Researcher: How does a small protein grip an exposed strand edge, where backbone groups need hydrogen-bond partners and greasy side chains sit among charged ones? The target is a Rhodococcus protein, the Activator of Hsp90 ATPase homologue 1/2-like C-terminal domain-containing protein.

Target sequence: MSPERDCPSDSSLVRLIYHRNFLLPIGEVWAALTDSEKLGRWYGTYIGDPATGRVLLTMTDDHDSATTYVDILRCSPPEGFAVDVDGWQLEVVLRQVGKVTTLEFTHRHVPRSEAGEIGPGWQYYLDRLDAALAGTRPPLWDDYLDLVDEYR

Starting minibinder, 90 residues: MDDNREMVRRIKRLRFGDHVLLISLNFIIDVDTDEVTRIILDINYIVDEDDRGDPDLMDFIDGLEERFAEAIAEGDEEEAEEYMEAIEDR

This is the structural model for those sequences.
């Protein structure tokens, strides 16, 4: 058996990329991603001053009340930001196209073996974002468990 | 009316060159009226970390989003389903 472990072609790291559309102004979508209270409606709240480059995020939904640091790597309001959330490198790009705001969300440096677990999670949270913006009931986590195979 | 809603998901795995797109239409249905109240389009894919991007893929995704935009804004399930069925591998 060839020692694959020495081969630099180990492409086990991937980017997960999601495109979403919102019939809303870009500023409203930006606020839902960056304002602590609005972010708390679908993801989590934070304390601290983002201008320092780091905040402390506490998840508001689910599975535990995890608290973690968020390092702000880049921020260009209202068009995008990049953050490091406890080692997860996340990027957001927003663009206003007519009455629609497009969102491109990217999770970088994901081990391919983990895509099946992480990928459906982001679909869930992005659907929670949509529900929060629409003022409707959030989705259920269990409805996303069947998506694991689609990330193979 | 009780805010009791169901979600129905349509999924298509679409080939575009060496990329596979997961295209999901999520229909939010009011249980009491059996009417679609929201349509959510999700287009996602995975690339190797060293992939430098494909402008033709980006143009294709933009075109899909534009094609679906009116159906999504109007909640037009039939139109969204027709567009979904019409998408072909590249």
């Amino acid at each position: 058996m060839s020692p694959e472990r020495d081969c630099p072609s180990d492409s086990s790291l991937v980017r997960l990329i999601y495109h979403r559309n919102f019939l809303l102004p870009i500023g409203e979508v930006w606020a839902a991603l960056t304002d602590s209270e609005k972010l708390g409606r679908w993801y989590g709240t934070y304390i601290g001053d983002p201008a320092t480059g780091r905040v402390l995020l506490t998840m508001t939904d689910d599975h535990d009340s995890a608290t973690t640091y968020v390092d702000i790597l880049r921020c260009s309001p209202p068009e995008g930001f990049a953050v490091d959330v406890d080692g997860w490198q996340l990027e957001v790009v927003l663009r206003q196209v007519g009455k629609v705001t497009t969102l491109e969300f990217t999770h970088r440096h994901v081990p391919r073996s983990e895509a099946g677990e992480i990928g459906p999670g982001w679909q869930y949270y992005l659907d929670r974002l949509d529900a929060a913006l629409a003022g409707t009931r959030p989705p259920l986590w269990d409805d996303y468990l069947d998506l694991v195979d689609e990330y193979r | 009316m009780d805010d009791n809603r169901e979600m129905v998901r349509r999924i298509k795995r679409l080939r575009f060159g060496d990329h596979v797109l997961l295209i999901s239409l999520n229909f939010i249905i009011d249980v009491d009226t059996d009417e679609v109240t929201r349509i959510i389009l999700d287009i996602n894919y995975i690339v190797d970390e060293d992939d430098r991007g494909d402008p033709d893929l980006m143009d294709f995704i933009d075109g899909l989003e534009e094609r679906f935009a009116e159906a999504i804004a109007e909640g037009d399930e039939e139109e969204a389903e027709e567009y979904m069925e019409a998408i072909e591998d590249r």

Modeller: All structures and binding outcomes here are computed predictions, not measurements. Each trial makes one or more swaps in the parent, the best binder so far, and is judged against it. At the start, the binder's third strand pairs with the target strand running through R15, I17 and H19.

Researcher: What does D42S do on that third strand?

Modeller: It is expected to make little difference. Serine still rests against target R20 but gives up the aspartate's salt bridge, while binder N26 gains a hydrogen bond to target D127. The bridge seems dispensable or compensated, and the parent stays.

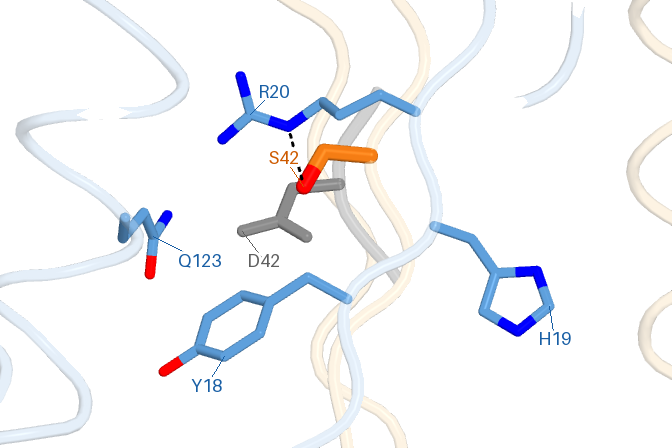
D42S, with the old side chain gray, the new one orange, and target Y18, H19, R20 and Q123 blue. Here and below, any dashes link polar atoms that lie close in one sampled model; the discussion ignores those that don't recur across predictions.

Researcher: And L41F, next door?

Modeller: No real change is predicted. Leucine only grazes target H19, R20 and N21. With phenylalanine, the binder backbone hydrogen-bonds to N21, but the ring finds no steady packing partner.

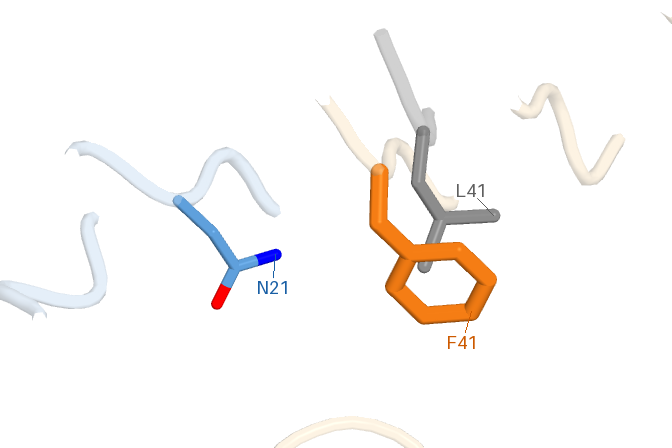
L41F beside target N21.

Researcher: What about I43L?

Modeller: It is expected neither to help nor to hurt. Either residue pairs with target H19 backbone to backbone, which needs no particular side chain. Contacts shift elsewhere to no net effect.

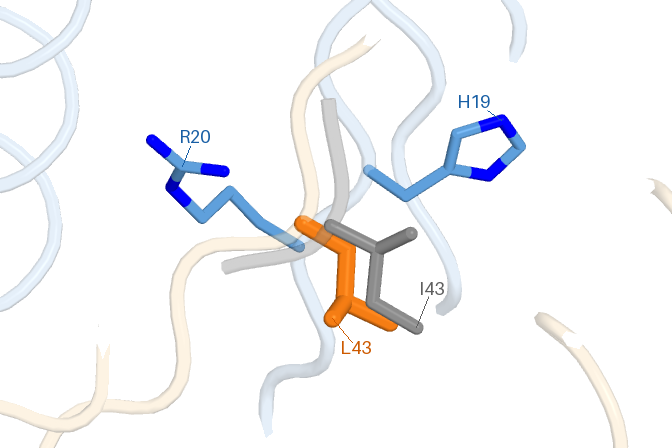
I43L with target H19 and R20.

Researcher: How does N4Y fare, in the binder's opening loop?

Modeller: This swap is expected to hurt badly. Neither asparagine nor tyrosine holds a lasting contact with the target, yet the binder docks differently. Local contacts do not explain why.

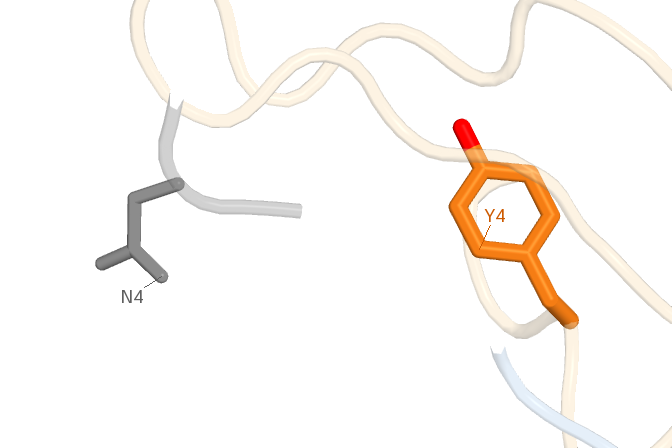
N4Y, with the old binder laid onto the new pose and no target residue near enough to draw.

Researcher: What happens with I43Y/I46L, both on the third strand?

Modeller: The pair is expected to hurt. Tyrosine adds packing and a hydrogen bond with target H19. However, isoleucine 46 nestled against target V14, L16 and Y151, and leucine reaches only V14. That hydrophobic patch may prefer a beta-branched side chain, one that forks close to the backbone, though neither swap is tested alone.

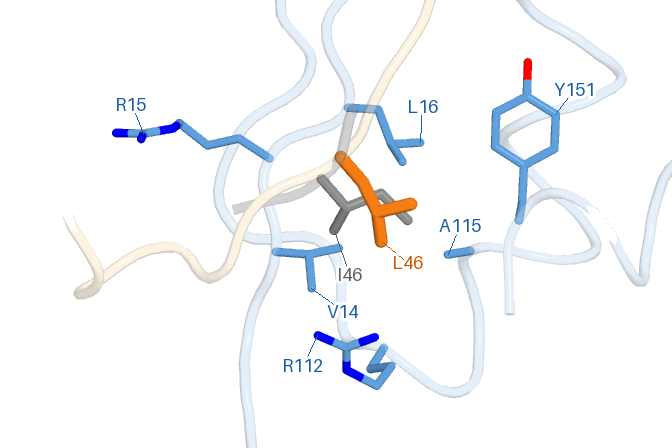
I46L among target V14, L16, R112 and Y151.

Researcher: And I61M, on the binder's first helix?

Modeller: Methionine is expected to hurt. Both side chains lie against target H19, so the contacts offer no explanation. A more flexible chain may cost more to hold in place.

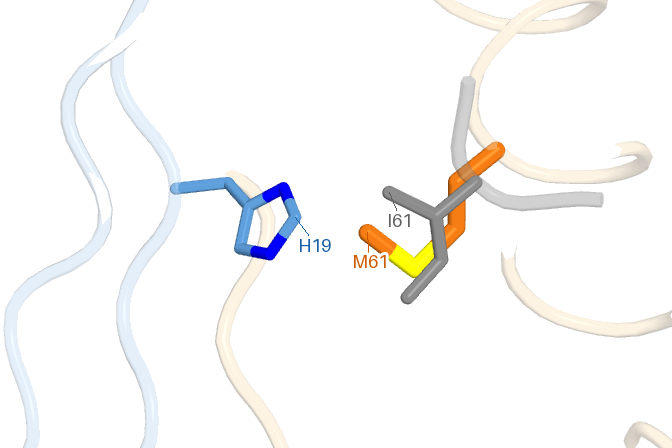
I61M beside target H19.

Researcher: What of R9N/L41K, on the first and third strands?

Modeller: Together they are expected to hurt. Arginine 9 hydrogen-bonded to the backbone of target D143 and leaned on L147, whereas the shorter asparagine meets Y144. Lysine 41 only brushes target N21. Despite gains along the first strand, binder I61 and E65 lose packing against target H19 and N21, and the blame cannot be assigned to one swap.

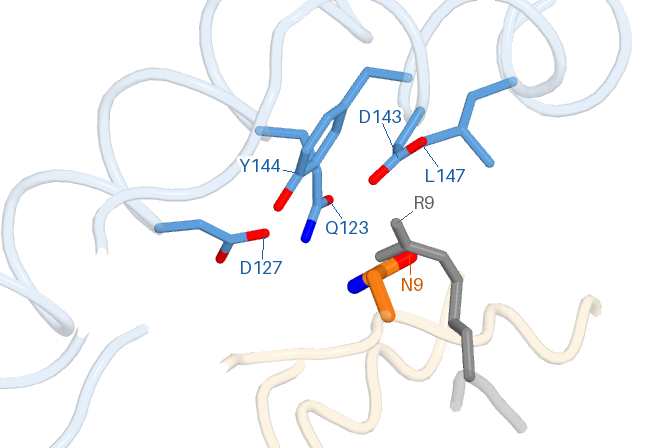
R9N near target D127, D143, Y144 and L147.

Researcher: Suppose the third strand takes aromatics, with D42F/I43W?

Modeller: Predicted binding stays about level. Phenylalanine trades the salt bridge with target R20 for added contact with Q123, and tryptophan lies against target H19. Meanwhile binder R38 and I40 lose packing against the target helix at A134 and D130, perhaps cancelling any gain.

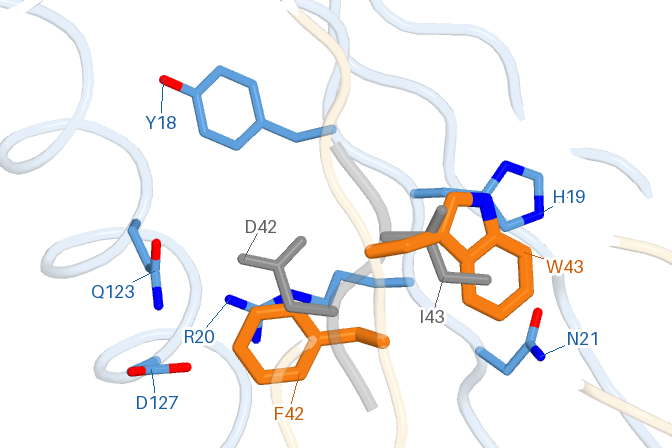
D42F/I43W with target H19, R20, Q123 and D127.

Researcher: And L41I/I43T?

Modeller: That combination is expected to hurt a great deal. The contacts do not say why: position 41 still skims the target, and position 43 keeps its backbone bond to target H19. Possibly these side chains support the binder's own core, where polar threonine would fit poorly.

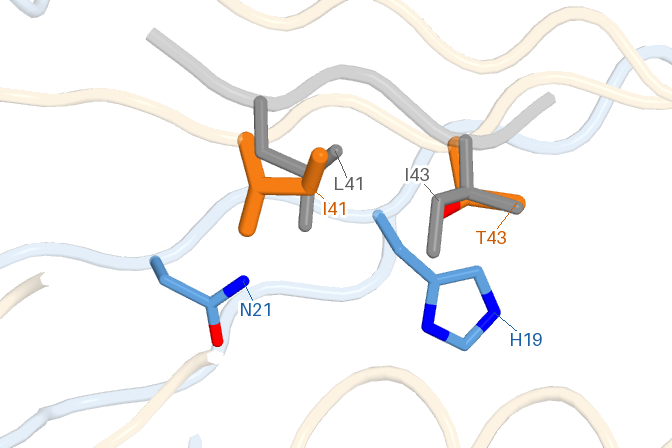
L41I/I43T beside target H19 and N21.

Researcher: What does E49K/I61V do?

Modeller: It is expected to hurt. Binder E49, in the loop after the third strand, formed salt bridges with target R15 and R108 and a hydrogen bond to the backbone of H109. Lysine keeps only the contacts with target L13, while valine 61 still touches target H19. A positive charge beside arginines is the likelier culprit, though valine may contribute.

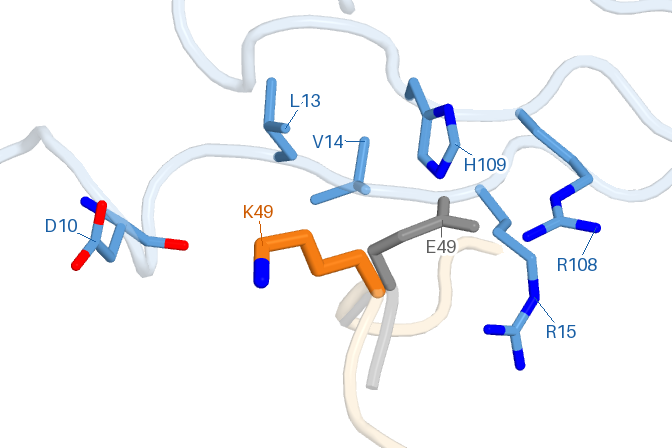
E49K among target L13, R15, R108 and H109.

Researcher: How about V47E, on the third strand?

Modeller: This swap is expected to help, and it joins the parent. Glutamate preserves valine's backbone bond to target R15 and its packing against R15 and I17, then adds a salt bridge to R15. Its carbon stem apparently does valine's job while its tip answers the charge. Elsewhere some contacts fade, and binder M7, R9 and I40 settle against target D130, D127 and F22, respectively.

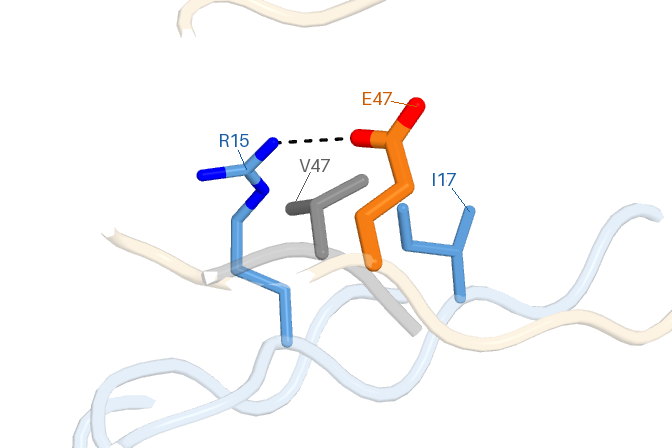
V47E with target R15 and I17.

Researcher: On that parent, what comes of E49L/E65K?

Modeller: These swaps are expected to hurt severely. Leucine 49 retains much of the packing but cannot form salt bridges with target R15 and R108. On the binder helix, lysine 65 still hydrogen-bonds to target H19, but its packing moves from N21 to T102. Both replacements of binder E49 suggest its charge matters, although each comes with a second swap.

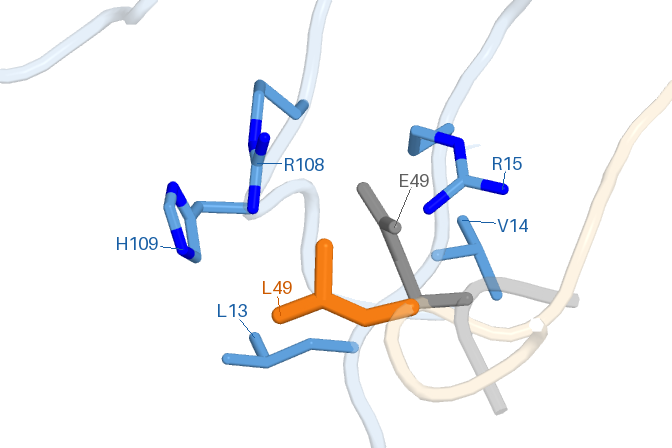
E49L among target L13, R15, R108 and H109.

Researcher: And I72M/A73R, further along that helix?

Modeller: They are expected to hurt. Isoleucine 72 touched target L23 and V100, and methionine keeps only V100. Position 73 gains a backbone hydrogen bond to target K99, and binder F68 gains packing, but these may not repay a poorer hydrophobic fit.

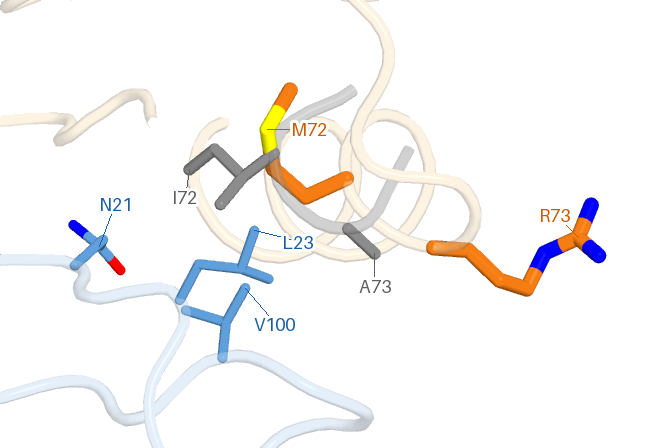
I72M/A73R near target N21, L23 and V100.

Researcher: What about I40Q/I46V, on the third strand?

Modeller: The pair is expected to help, so both are carried forward. Glutamine stays against target F22 and D130 and adds a hydrogen bond to the D130 backbone. Valine, beta-branched like isoleucine, holds on to target V14, L16 and Y151. Binder R9 gains a salt bridge and N26 a hydrogen bond with target D130, and binder E65 bridges to target R95. The richer polar network may explain the gain, but neither swap can be credited alone.

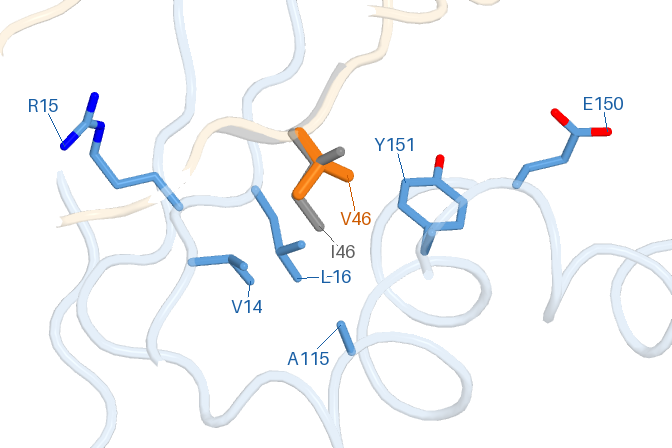
I46V among target V14, L16, A115 and Y151.

Researcher: How does D3Y fare in the opening loop?

Modeller: It is expected to be neutral, and the parent stays. Aspartate has no stable partner in this parent, while tyrosine lies across target T136, R137 and P138. Extra contact from a probably mobile end seems to count for little.

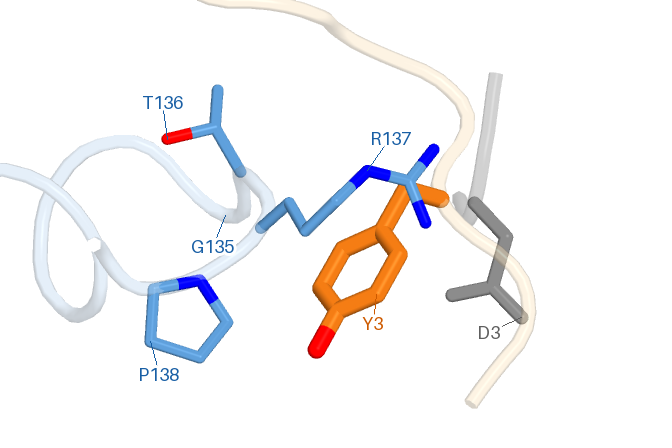
D3Y beside target G135, T136, R137 and P138.

Researcher: What does D42S do in this parent?

Modeller: Again, no appreciable change is expected. Aspartate bridges to target R20 but also sits near the negative charges of target D127 and D130. Serine removes attraction and repulsion together, which may balance out. Binder D62 also loses its bridge to target R95.

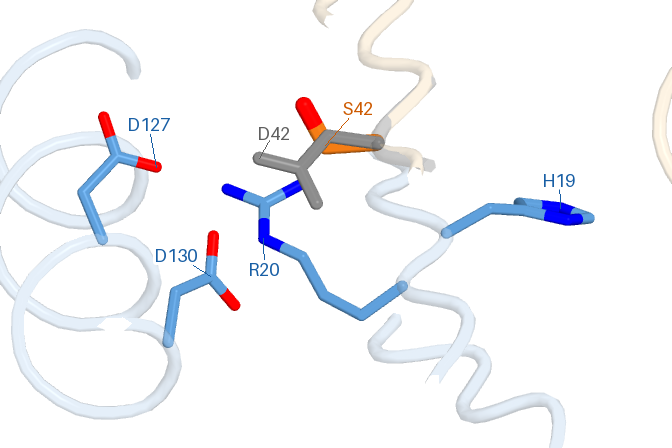
D42S with target H19, R20, D127 and D130.

Researcher: And M7P/E65A?

Modeller: This trial's swaps are expected to hurt greatly. Methionine 7 lay against target D130 and T136. Proline makes no lasting contact and, lacking a backbone NH, may distort the first strand. Alanine 65 gives up hydrogen bonds to target H19 and N21 and the salt bridge to R95. Binder R9 and N26 also let go of target D130. Either swap could be responsible.

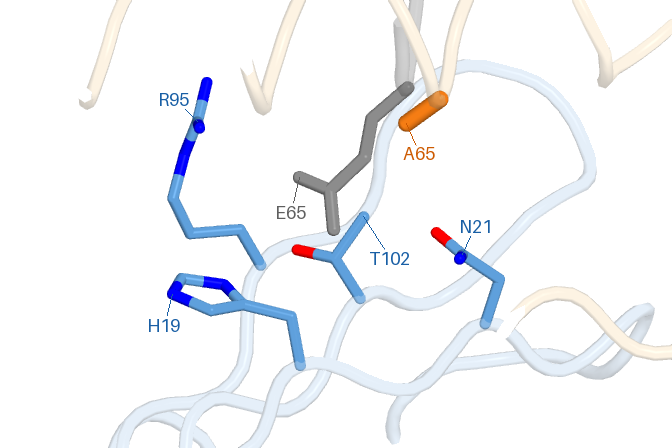
E65A near target H19, N21, R95 and T102.

Researcher: What about D42S/D48I?

Modeller: Predicted binding is essentially unchanged, so neither is kept. Serine drops the bridge to target R20, and isoleucine, ending the third strand, drops the one to target R112 and makes only glancing contact. Bridges from binder E49 to target R108 and binder D62 to target R95 vanish too, suggesting that some surface ion pairs add little.

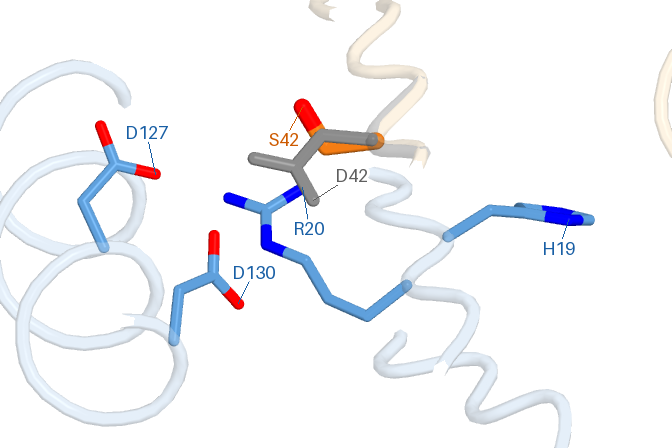
D42S near target H19, R20, D127 and D130.

Researcher: Which design is best overall?

Modeller: The one carrying I40Q/I46V/V47E. It is predicted to bind far better than the start, with a confidently modelled interface.

Its sequence: MDDNREMVRRIKRLRFGDHVLLISLNFIIDVDTDEVTRIQLDINYVEDEDDRGDPDLMDFIDGLEERFAEAIAEGDEEEAEEYMEAIEDR

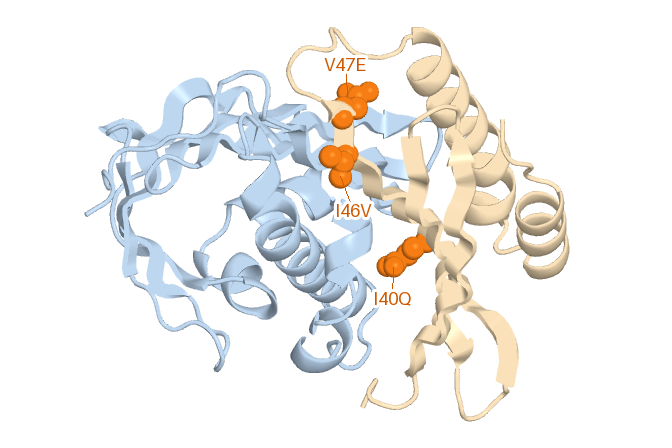
The final complex, with the target pale blue, the binder pale orange and the I40Q/I46V/V47E side chains as orange spheres.

Researcher: So what does this target want from a binder?

Modeller: The predictions favor a strand and adjoining loop, binder positions 41 to 49, whose backbone pairs with the target from N21 to L13. They favor glutamates at 47 and 49 facing target R15, with the cleanest evidence at 47. Paired swaps suggest a beta-branched hydrophobe at 46 for target V14, L16 and Y151, and glutamine at 40, joining binder M7, R9 and N26 around target D130. On the binder helix, they favor keeping I61, E65 for target H19, N21 and R95, and I72 for target L23 and V100.

Binder positions 3, 42 and 48 look tolerant, and 43 accepts leucine or, alongside D42F, tryptophan. The predictions argue against N4Y and I61M and, less certainly because the swaps come in pairs, against removing the acid at 49 or 65, proline at 7, leucine at 46, and L41I/I43T. An added contact alone is no promise of better predicted binding.